A glycine, the one amino acid without a side chain, sits near the end of a helix in the target studied here, an XRE family transcriptional regulator. The binder was a nanobody (VHH), altered by one or two swaps at a time, and each mutant was compared with the best design so far. All structures and outcomes below were computer predictions, and none was an experimental measurement.

Target sequence: MSEPAPSLDLHLKVRTAFVGKGTSLRGWCMENGVPPQNARDVLIGRWNGPKGQALRRRLLKAAGLSASA

Starting nanobody: QVQLQESGGGLVQPGGSLRLSCAASGRTSNIYAASWFRQAPGKEREFVAVALRNGDSTFYADSVQGRFTVSRDDAKNTVYLQMNSLKPEDTAVYYCAIIRVVSSDSLGVYWGQGTQVTVSA

Predicted starting complex, target first:
């Protein structure tokens, strides 16, 4: 139910999670056809429409920050 | 400039347990994450576990989920990996890494020298 709110801290968490897993947010973006600035914008909340919210959820899942069932 | 020293590796029988430690010294402010990786002979280094800031989240490779627990003691700048129910496939050199915030857009990644874990009858 609860999603983390967009923030600079969320962006830092996601970047750190990718780096901690031996990859990077930029690397993930290139592999998945996502512009890195779009990834940043959804994580900090600059882009928060429905497509932005979907991208944010996708990033959180890829970083391992979303709850798993 | 961060120095990492792993310890706690060794030889253990299948089903046994080990606790690895990784002590950080030097510029240890703003550590945002601490991770464990491992590398078996002839294989690429692989992610094992990560603990984010303040215990917000921990994540594990599927192969160790439920058996390994990563934790941090931020007052001591030390990260731990409790490894239970060890299997021969866990045999590897285990590396500690920390991720430090250098600036608002820059992360520093620092690695230890590794400690050998061998799981064999």
């Amino acid at each position: 139910m609860s999603e983390p709110a967009p923030s600079l801290d969320l962006h830092l968490k996601v970047r750190t999670a990718f780096v901690g897993k031996g990859t990077s947010l930029r690397g993930w973006c290139m592999e998945n056809g996502v512009p890195p600035q779009n990834a940043r914008d959804v994580l900090i909340g600059r882009w928060n429409g429905p497509k932005g919210q979907a991208l944010r959820r996708r990033l959180l899942k890829a970083a391992g920050l979303s709850a798993s069932a | 400039q961060v120095q990492l020293q792993e310890s706690g590796g060794g030889l253990v029988q299948p089903g046994g347990s080990l606790r690895l430690s990784c002590a950080a010294s030097g510029r240890t402010s703003n550590i945002y994450a601490a991770s464990w990786f491992r590398q078996a002979p002839g294989k690429e280094r692989e992610f094992v576990a990560v603990a984010l800031r303040n215990g917000d989240s921990t994540f594990y490779a599927d192969s160790v989920q439920g058996r390994f627990t990563v934790s941090r003691d931020d007052a001591k700048n030390t990260v731990y990996l409790q490894m239970n129910s060890l299997k021969p496939e866990d045999t590897a050199v285990y590396y500690c890494a920390i991720i430090r915030v250098v600036s608002s857009d820059s992360l520093g990644v620092y690695w230890g020298q590794g400690t050998q874990v061998t799981v064999s009858a």

Residues are numbered sequentially along each chain, without an antibody numbering scheme. The starting nanobody could not be placed on the target with confidence.

## Mutant 1: S57K

The predicted affinity of the S57K mutant, altered in CDR2, decreased. Neither the serine nor the lysine version had a reliable binding position, so no contact could explain the difference. The starting design was retained.

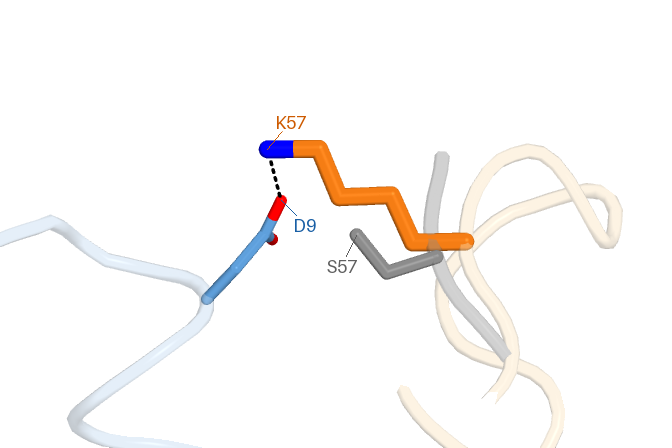
S57K near target D9, with the old binder laid onto the new pose; in the close-ups the old side chain is gray, the new one orange and target residues blue. Throughout, dashed lines are the polar contacts of just the one model drawn; only those that persist from model to model count as bonds in the text.

## Mutant 2: V50L

With V50L, in CDR2, the binder's modelled hold on the target was stronger. A defined pose emerged, in which the leucine packed against target A17 and G20. These small residues leave the helix surface exposed, and leucine, one carbon longer than valine, may have reached it more easily. This mutant became the best design so far.

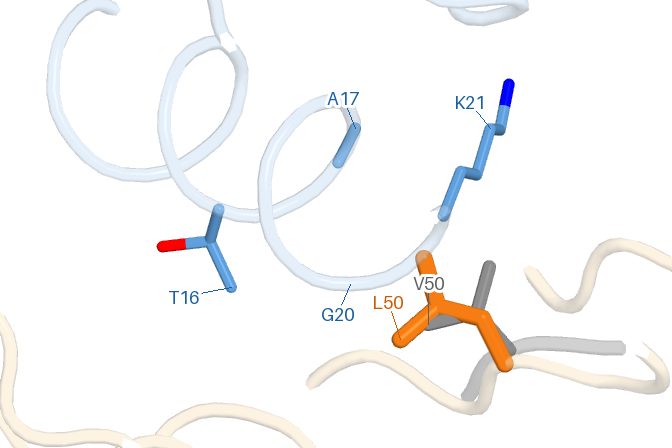
V50L with target T16, A17, G20 and K21.

## Mutant 3: D56T

D56T was predicted to be unfavorable for binding. The CDR2 aspartate had formed a salt bridge with target K13, and with threonine the pose became uncertain. A neutral side chain cannot supply that charge pairing, which the complex may have needed at this stage. Aspartate was kept.

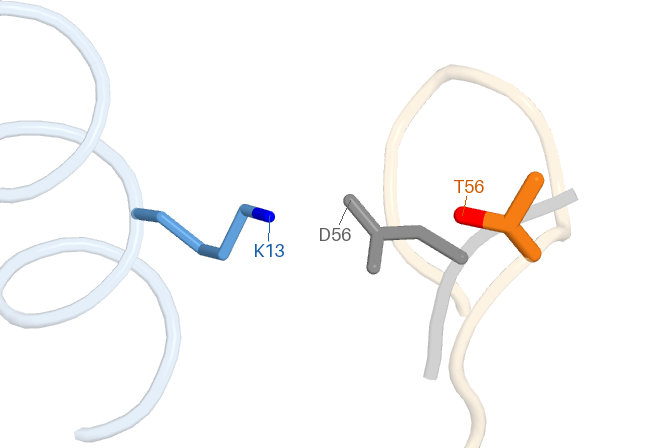
D56T near target K13, with the mutant laid onto the earlier design's pose.

## Mutant 4: I99S

Adding I99S to the binder made computed binding much weaker. The CDR3 isoleucine had rested against target T16 and V19, whereas the serine mutant had no dependable pose. A small, polar serine would probably leave their methyl groups uncovered. The swap was discarded.

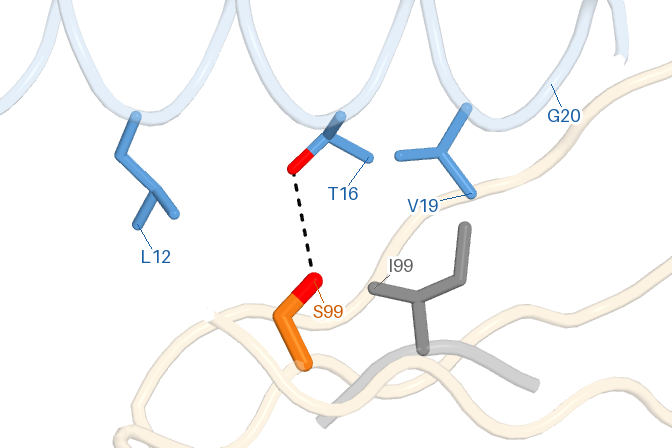
I99S with target L12, T16, V19 and G20.

## Mutant 5: D105N

D105N was expected to leave binding about as it was. The CDR3 aspartate had hydrogen-bonded through its backbone to target R15, while the asparagine bonded to target R40 instead. One polar contact apparently compensated for the other, and the swap was not adopted.

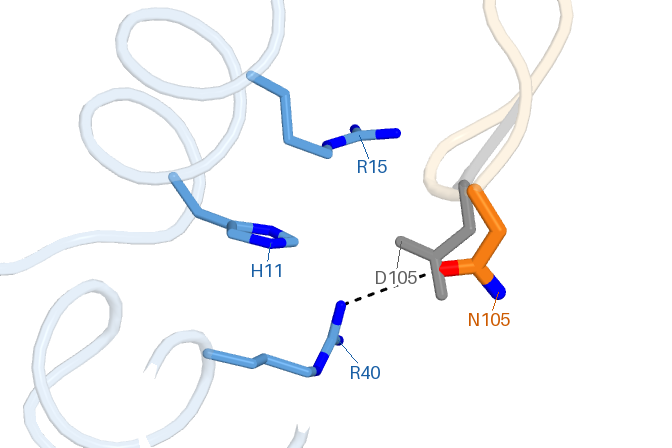
D105N with target H11, R15 and R40.

## Mutant 6: S57K

Made this time in the design carrying L50, the S57K mutant was predicted to bind more tightly than the best design so far. Serine had only grazed target L65, but the longer lysine formed a hydrogen bond to the backbone of target G64, in a loop. The contrast with the first mutant suggested that lysine helped only once the binder was suitably seated. K57 was carried forward.

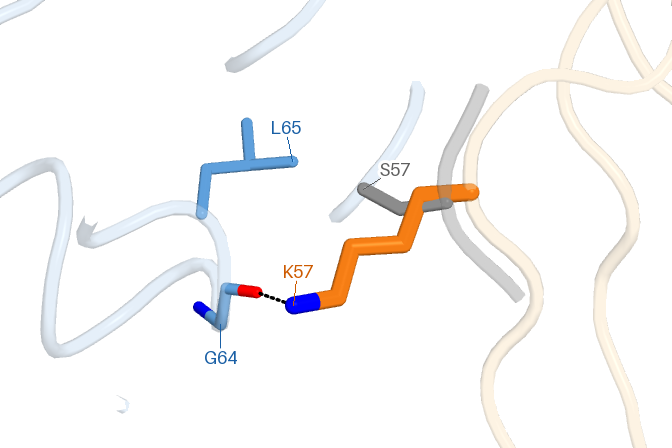
S57K with target G64 and L65.

## Mutant 7: R53N

The computed affinity of the R53N mutant decreased. The CDR2 arginine had made a salt bridge with target D9, whereas the shorter, neutral asparagine merely brushed target K13. Binder D56 also lost its bridge to target K13, and binder K57 its bond to target G64, suggesting that the disturbance spread along the loop. Arginine stayed.

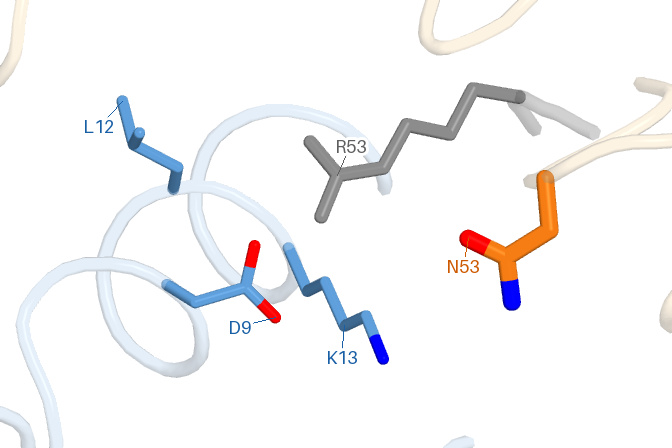
R53N with target D9, L12 and K13.

## Mutant 8: D105Y

In the D105Y mutant, the predicted hold on the target was essentially unchanged. In the design carrying K57, the aspartate made both a backbone hydrogen bond to target R15 and a salt bridge with target R40. Tyrosine preserved only the former, and binder L52 lost its packing on target T16. The charge at position 105 thus seemed to matter little. The swap was not kept.

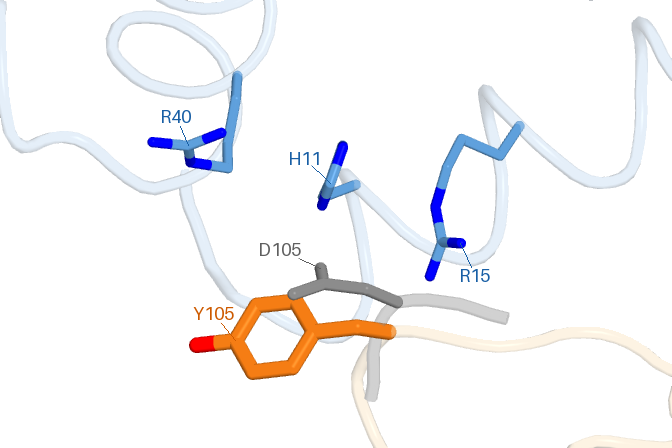
D105Y with target H11, R15 and R40.

## Mutant 9: S106A

S106A, in CDR3, was roughly neutral for modelled binding. Serine and alanine each made only glancing contact with target R15, so the hydroxyl group probably contributed little. The best design so far was left unaltered.

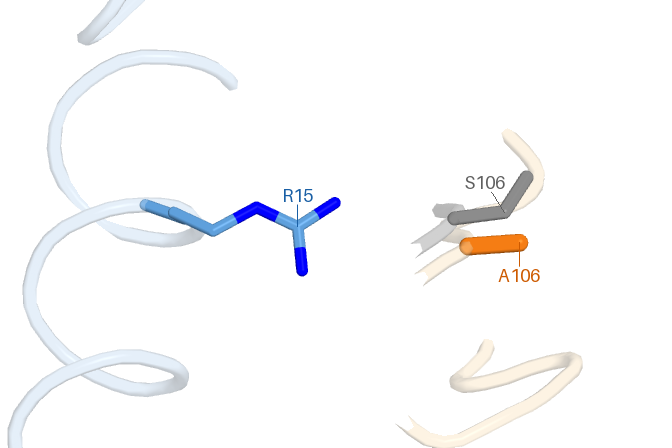
S106A with target R15.

## Mutant 10: D105G

Introducing D105G made predicted binding tighter. Glycine retained the backbone hydrogen bond to target R15, although the salt bridge with target R40 disappeared, as did the backbone bond from binder S104 to target R15. These contacts did not explain the gain. Glycine may have allowed a loop conformation less accessible to aspartate, asparagine or tyrosine. G105 was adopted.

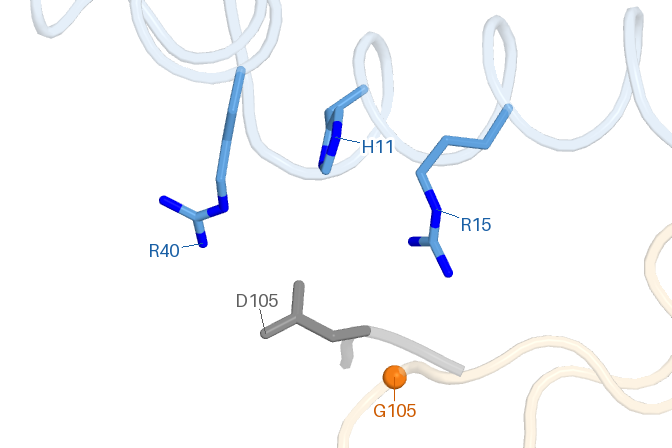
D105G with target H11, R15 and R40.

## Mutant 11: L52W

L52W was expected to weaken binding considerably. The CDR2 leucine had packed against target K13 and T16, and tryptophan extended this contact to target A17 and L65. However, the neighbouring binder R53 lost its salt bridge with target D9. The bulky ring may have displaced the loop, so that touching more residues gave a poorer fit. Leucine was retained.

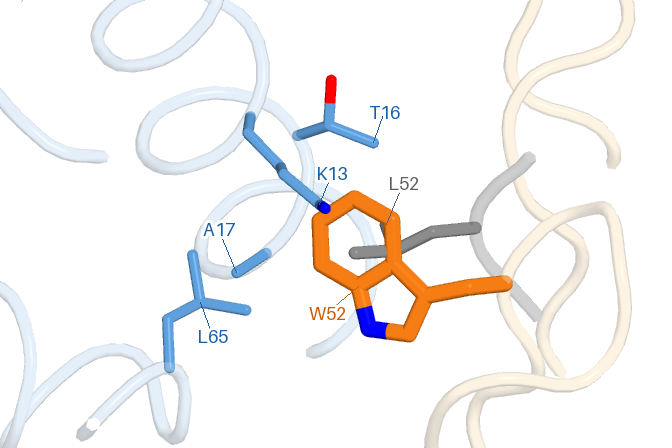
L52W with target K13, T16, A17 and L65.

## Mutant 12: L50H and R53S

The mutant combining L50H and R53S was computed to bind far less tightly than the best design so far, and it lacked a reliable pose. Binder L50 had covered target A17 and G20, while binder R53 had paired with target D9, despite lying near the like charge of target K13. Either a more polar residue at position 50 or the loss of the arginine could have been responsible. Both swaps were dropped.

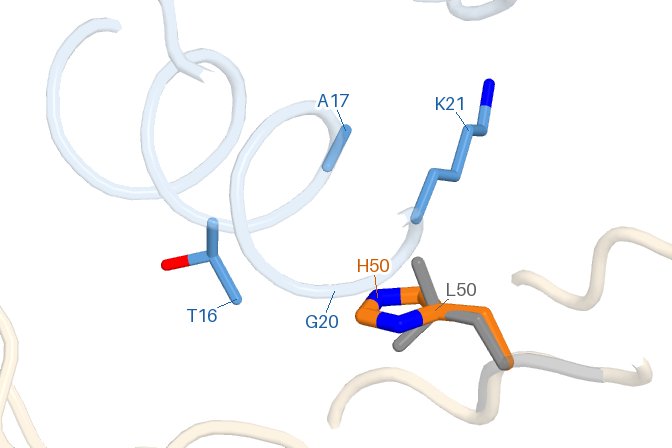
L50H of the double mutant near target T16, A17, G20 and K21, with the mutant laid onto the earlier design's pose.

## Mutant 13: S35I

The S35I mutant's predicted affinity fell sharply. The CDR1 serine had formed a hydrogen bond to the backbone of target G20, and with isoleucine the binder could no longer be confidently placed. Isoleucine has no hydroxyl for that bond and was probably too large for so close an approach to the helix. Serine was kept.

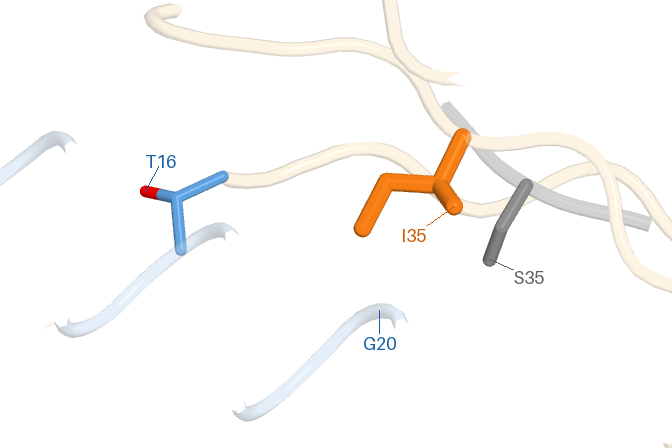
S35I with target T16 and G20.

## Mutant 14: N54F

In the N54F mutant, the computed hold on the target was stronger. The CDR2 asparagine had made no lasting contact, whereas phenylalanine packed against target K13, T16 and L65. Binder L50 gained contact with target K21, and binder L107 with target L12. Meanwhile, binder L52 moved off target K13, and binder R53 and D56 lost their salt bridges with target D9 and K13. The new nonpolar packing apparently outweighed those charge pairs, and F54 was carried forward.

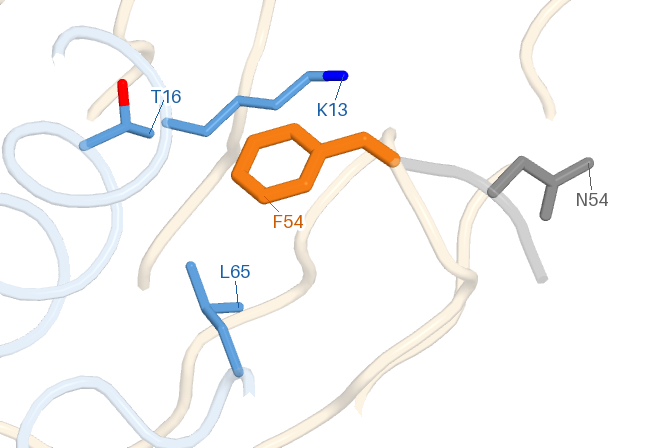
N54F with target K13, T16 and L65, with the old binder laid onto the new pose.

## Mutant 15: I99R

I99R was predicted to be highly unfavorable for binding. The isoleucine's packing on target T16 and V19 gave way to an uncertain pose. Since a small polar residue and a long charged one had both fared badly here, the position seemed to call for a compact hydrophobic side chain. Isoleucine remained.

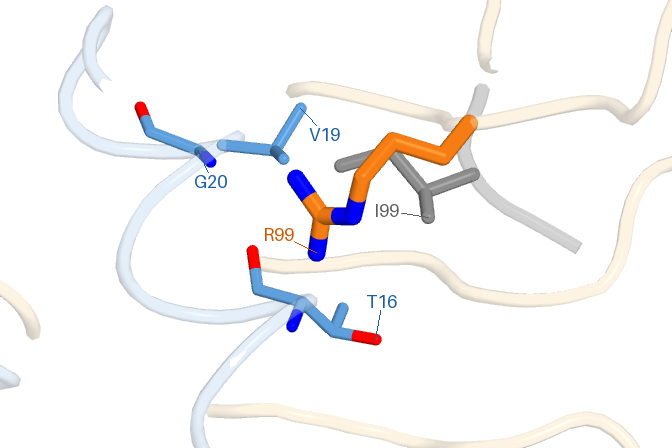
I99R with target T16, V19 and G20.

## Mutant 16: Y32N

Adding Y32N made modelled binding much weaker. The CDR1 tyrosine had hydrogen-bonded to target D9 and lain against target K13, while the asparagine mutant had no well-defined pose. Asparagine can form hydrogen bonds, but presumably lacked the reach and flat surface to do both jobs. The swap was rejected.

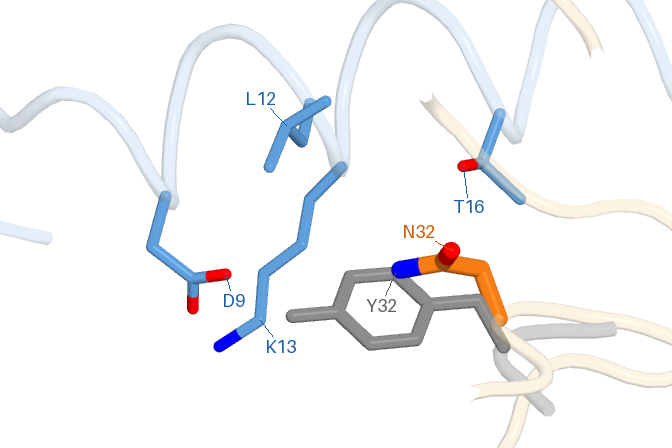
Y32N near target D9, L12, K13 and T16, with the mutant laid onto the earlier design's pose.

## Mutant 17: G55L and V109Q

Together, G55L in CDR2 and V109Q in CDR3 were expected to improve binding. Leucine lightly touched target L65, where glycine had made no steady contact, and glutamine skimmed target V19 much as valine had. Binder Y32 also gained packing on target D9. These modest changes offered only a partial explanation, and neither swap could be credited alone. Both were kept.

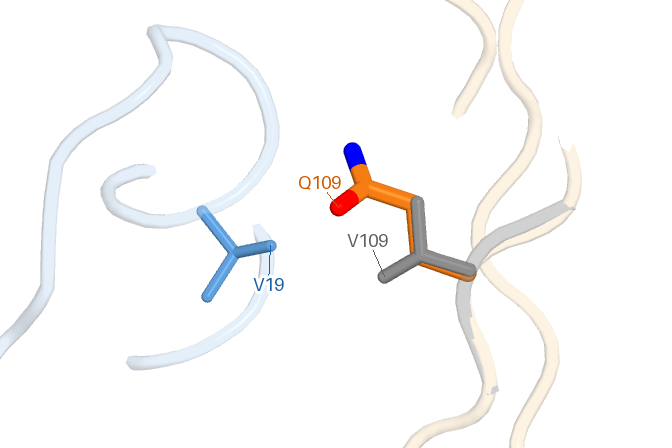
V109Q of the double mutant with target V19.

## Mutant 18: F54P and L55G

The mutant carrying F54P and L55G was predicted to bind less tightly than the best design so far. Neither new residue stayed in contact with the target, so the ring's packing on target K13, T16 and L65 was lost, along with the leucine's light touch on L65. Binder Y32 exchanged its hydrogen bond and packing with target D9 for contact with target L12, which binder L107 left. Binder L52 and D56 regained their contacts with target K13, evidently without making up the loss. Removal of the ring was a plausible cause, although the two swaps were not separated. Neither was kept.

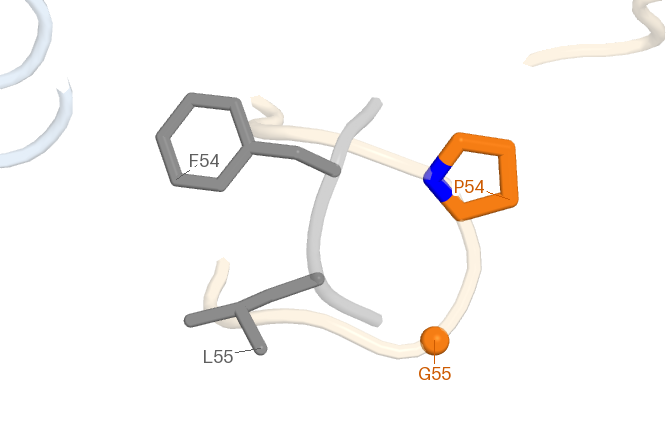
F54P and L55G, with the old binder laid onto the new pose and no target residue close enough to be drawn.

## The resulting design

The best design overall was mutant 17, which carried V50L, N54F, G55L, S57K, D105G and V109Q. Its predicted binding was far better than that of the starting nanobody, and its interface was modelled with confidence.

Final sequence: QVQLQESGGGLVQPGGSLRLSCAASGRTSNIYAASWFRQAPGKEREFVALALRFLDKTFYADSVQGRFTVSRDDAKNTVYLQMNSLKPEDTAVYYCAIIRVVSSGSLGQYWGQGTQVTVSA

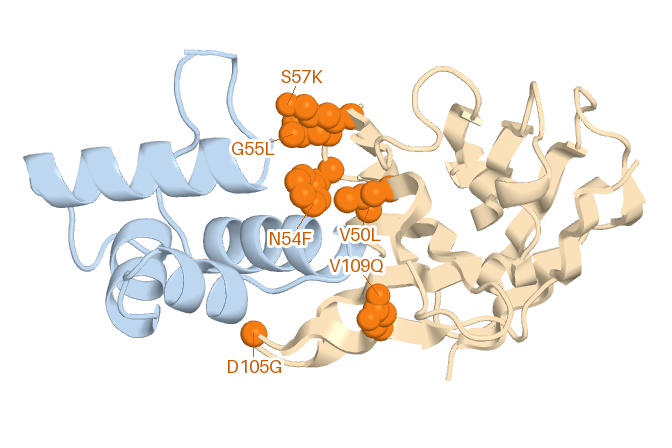
The whole final complex, with the target pale blue, the binder pale orange and the side chains that differ from the start as orange spheres.

## What the predictions favored

The predictions favored close, largely nonpolar coverage of the target helix from D9 to K21. On the binder, this meant leucine at position 50 against target A17, G20 and K21, isoleucine at 99 against target T16 and V19, and an aromatic ring at 54 spanning target K13, T16 and L65. Binder V101 and L107 covered target L12, framework F37 and F47 lay against the target's G20 to G22 stretch, and binder F59 met target K21 and G64, although none of these five was varied.

Hydrogen bonds complemented this packing. The preferred binder residues were tyrosine at 32 for target D9, a small serine at 35 for the backbone of target G20, lysine at 57 for the backbone of target G64 once L50 was present, and glycine at 105, whose own backbone bonded to target R15.

Salt bridges were less dependable guides: swapping binder R53 or D56 lowered predicted binding in earlier designs, yet their bridges were later lost in a mutant that improved. The clearest things to avoid, according to the predictions, were a polar or charged residue at binder position 99, added bulk at 35 or 52, and loss of the tyrosine at 32.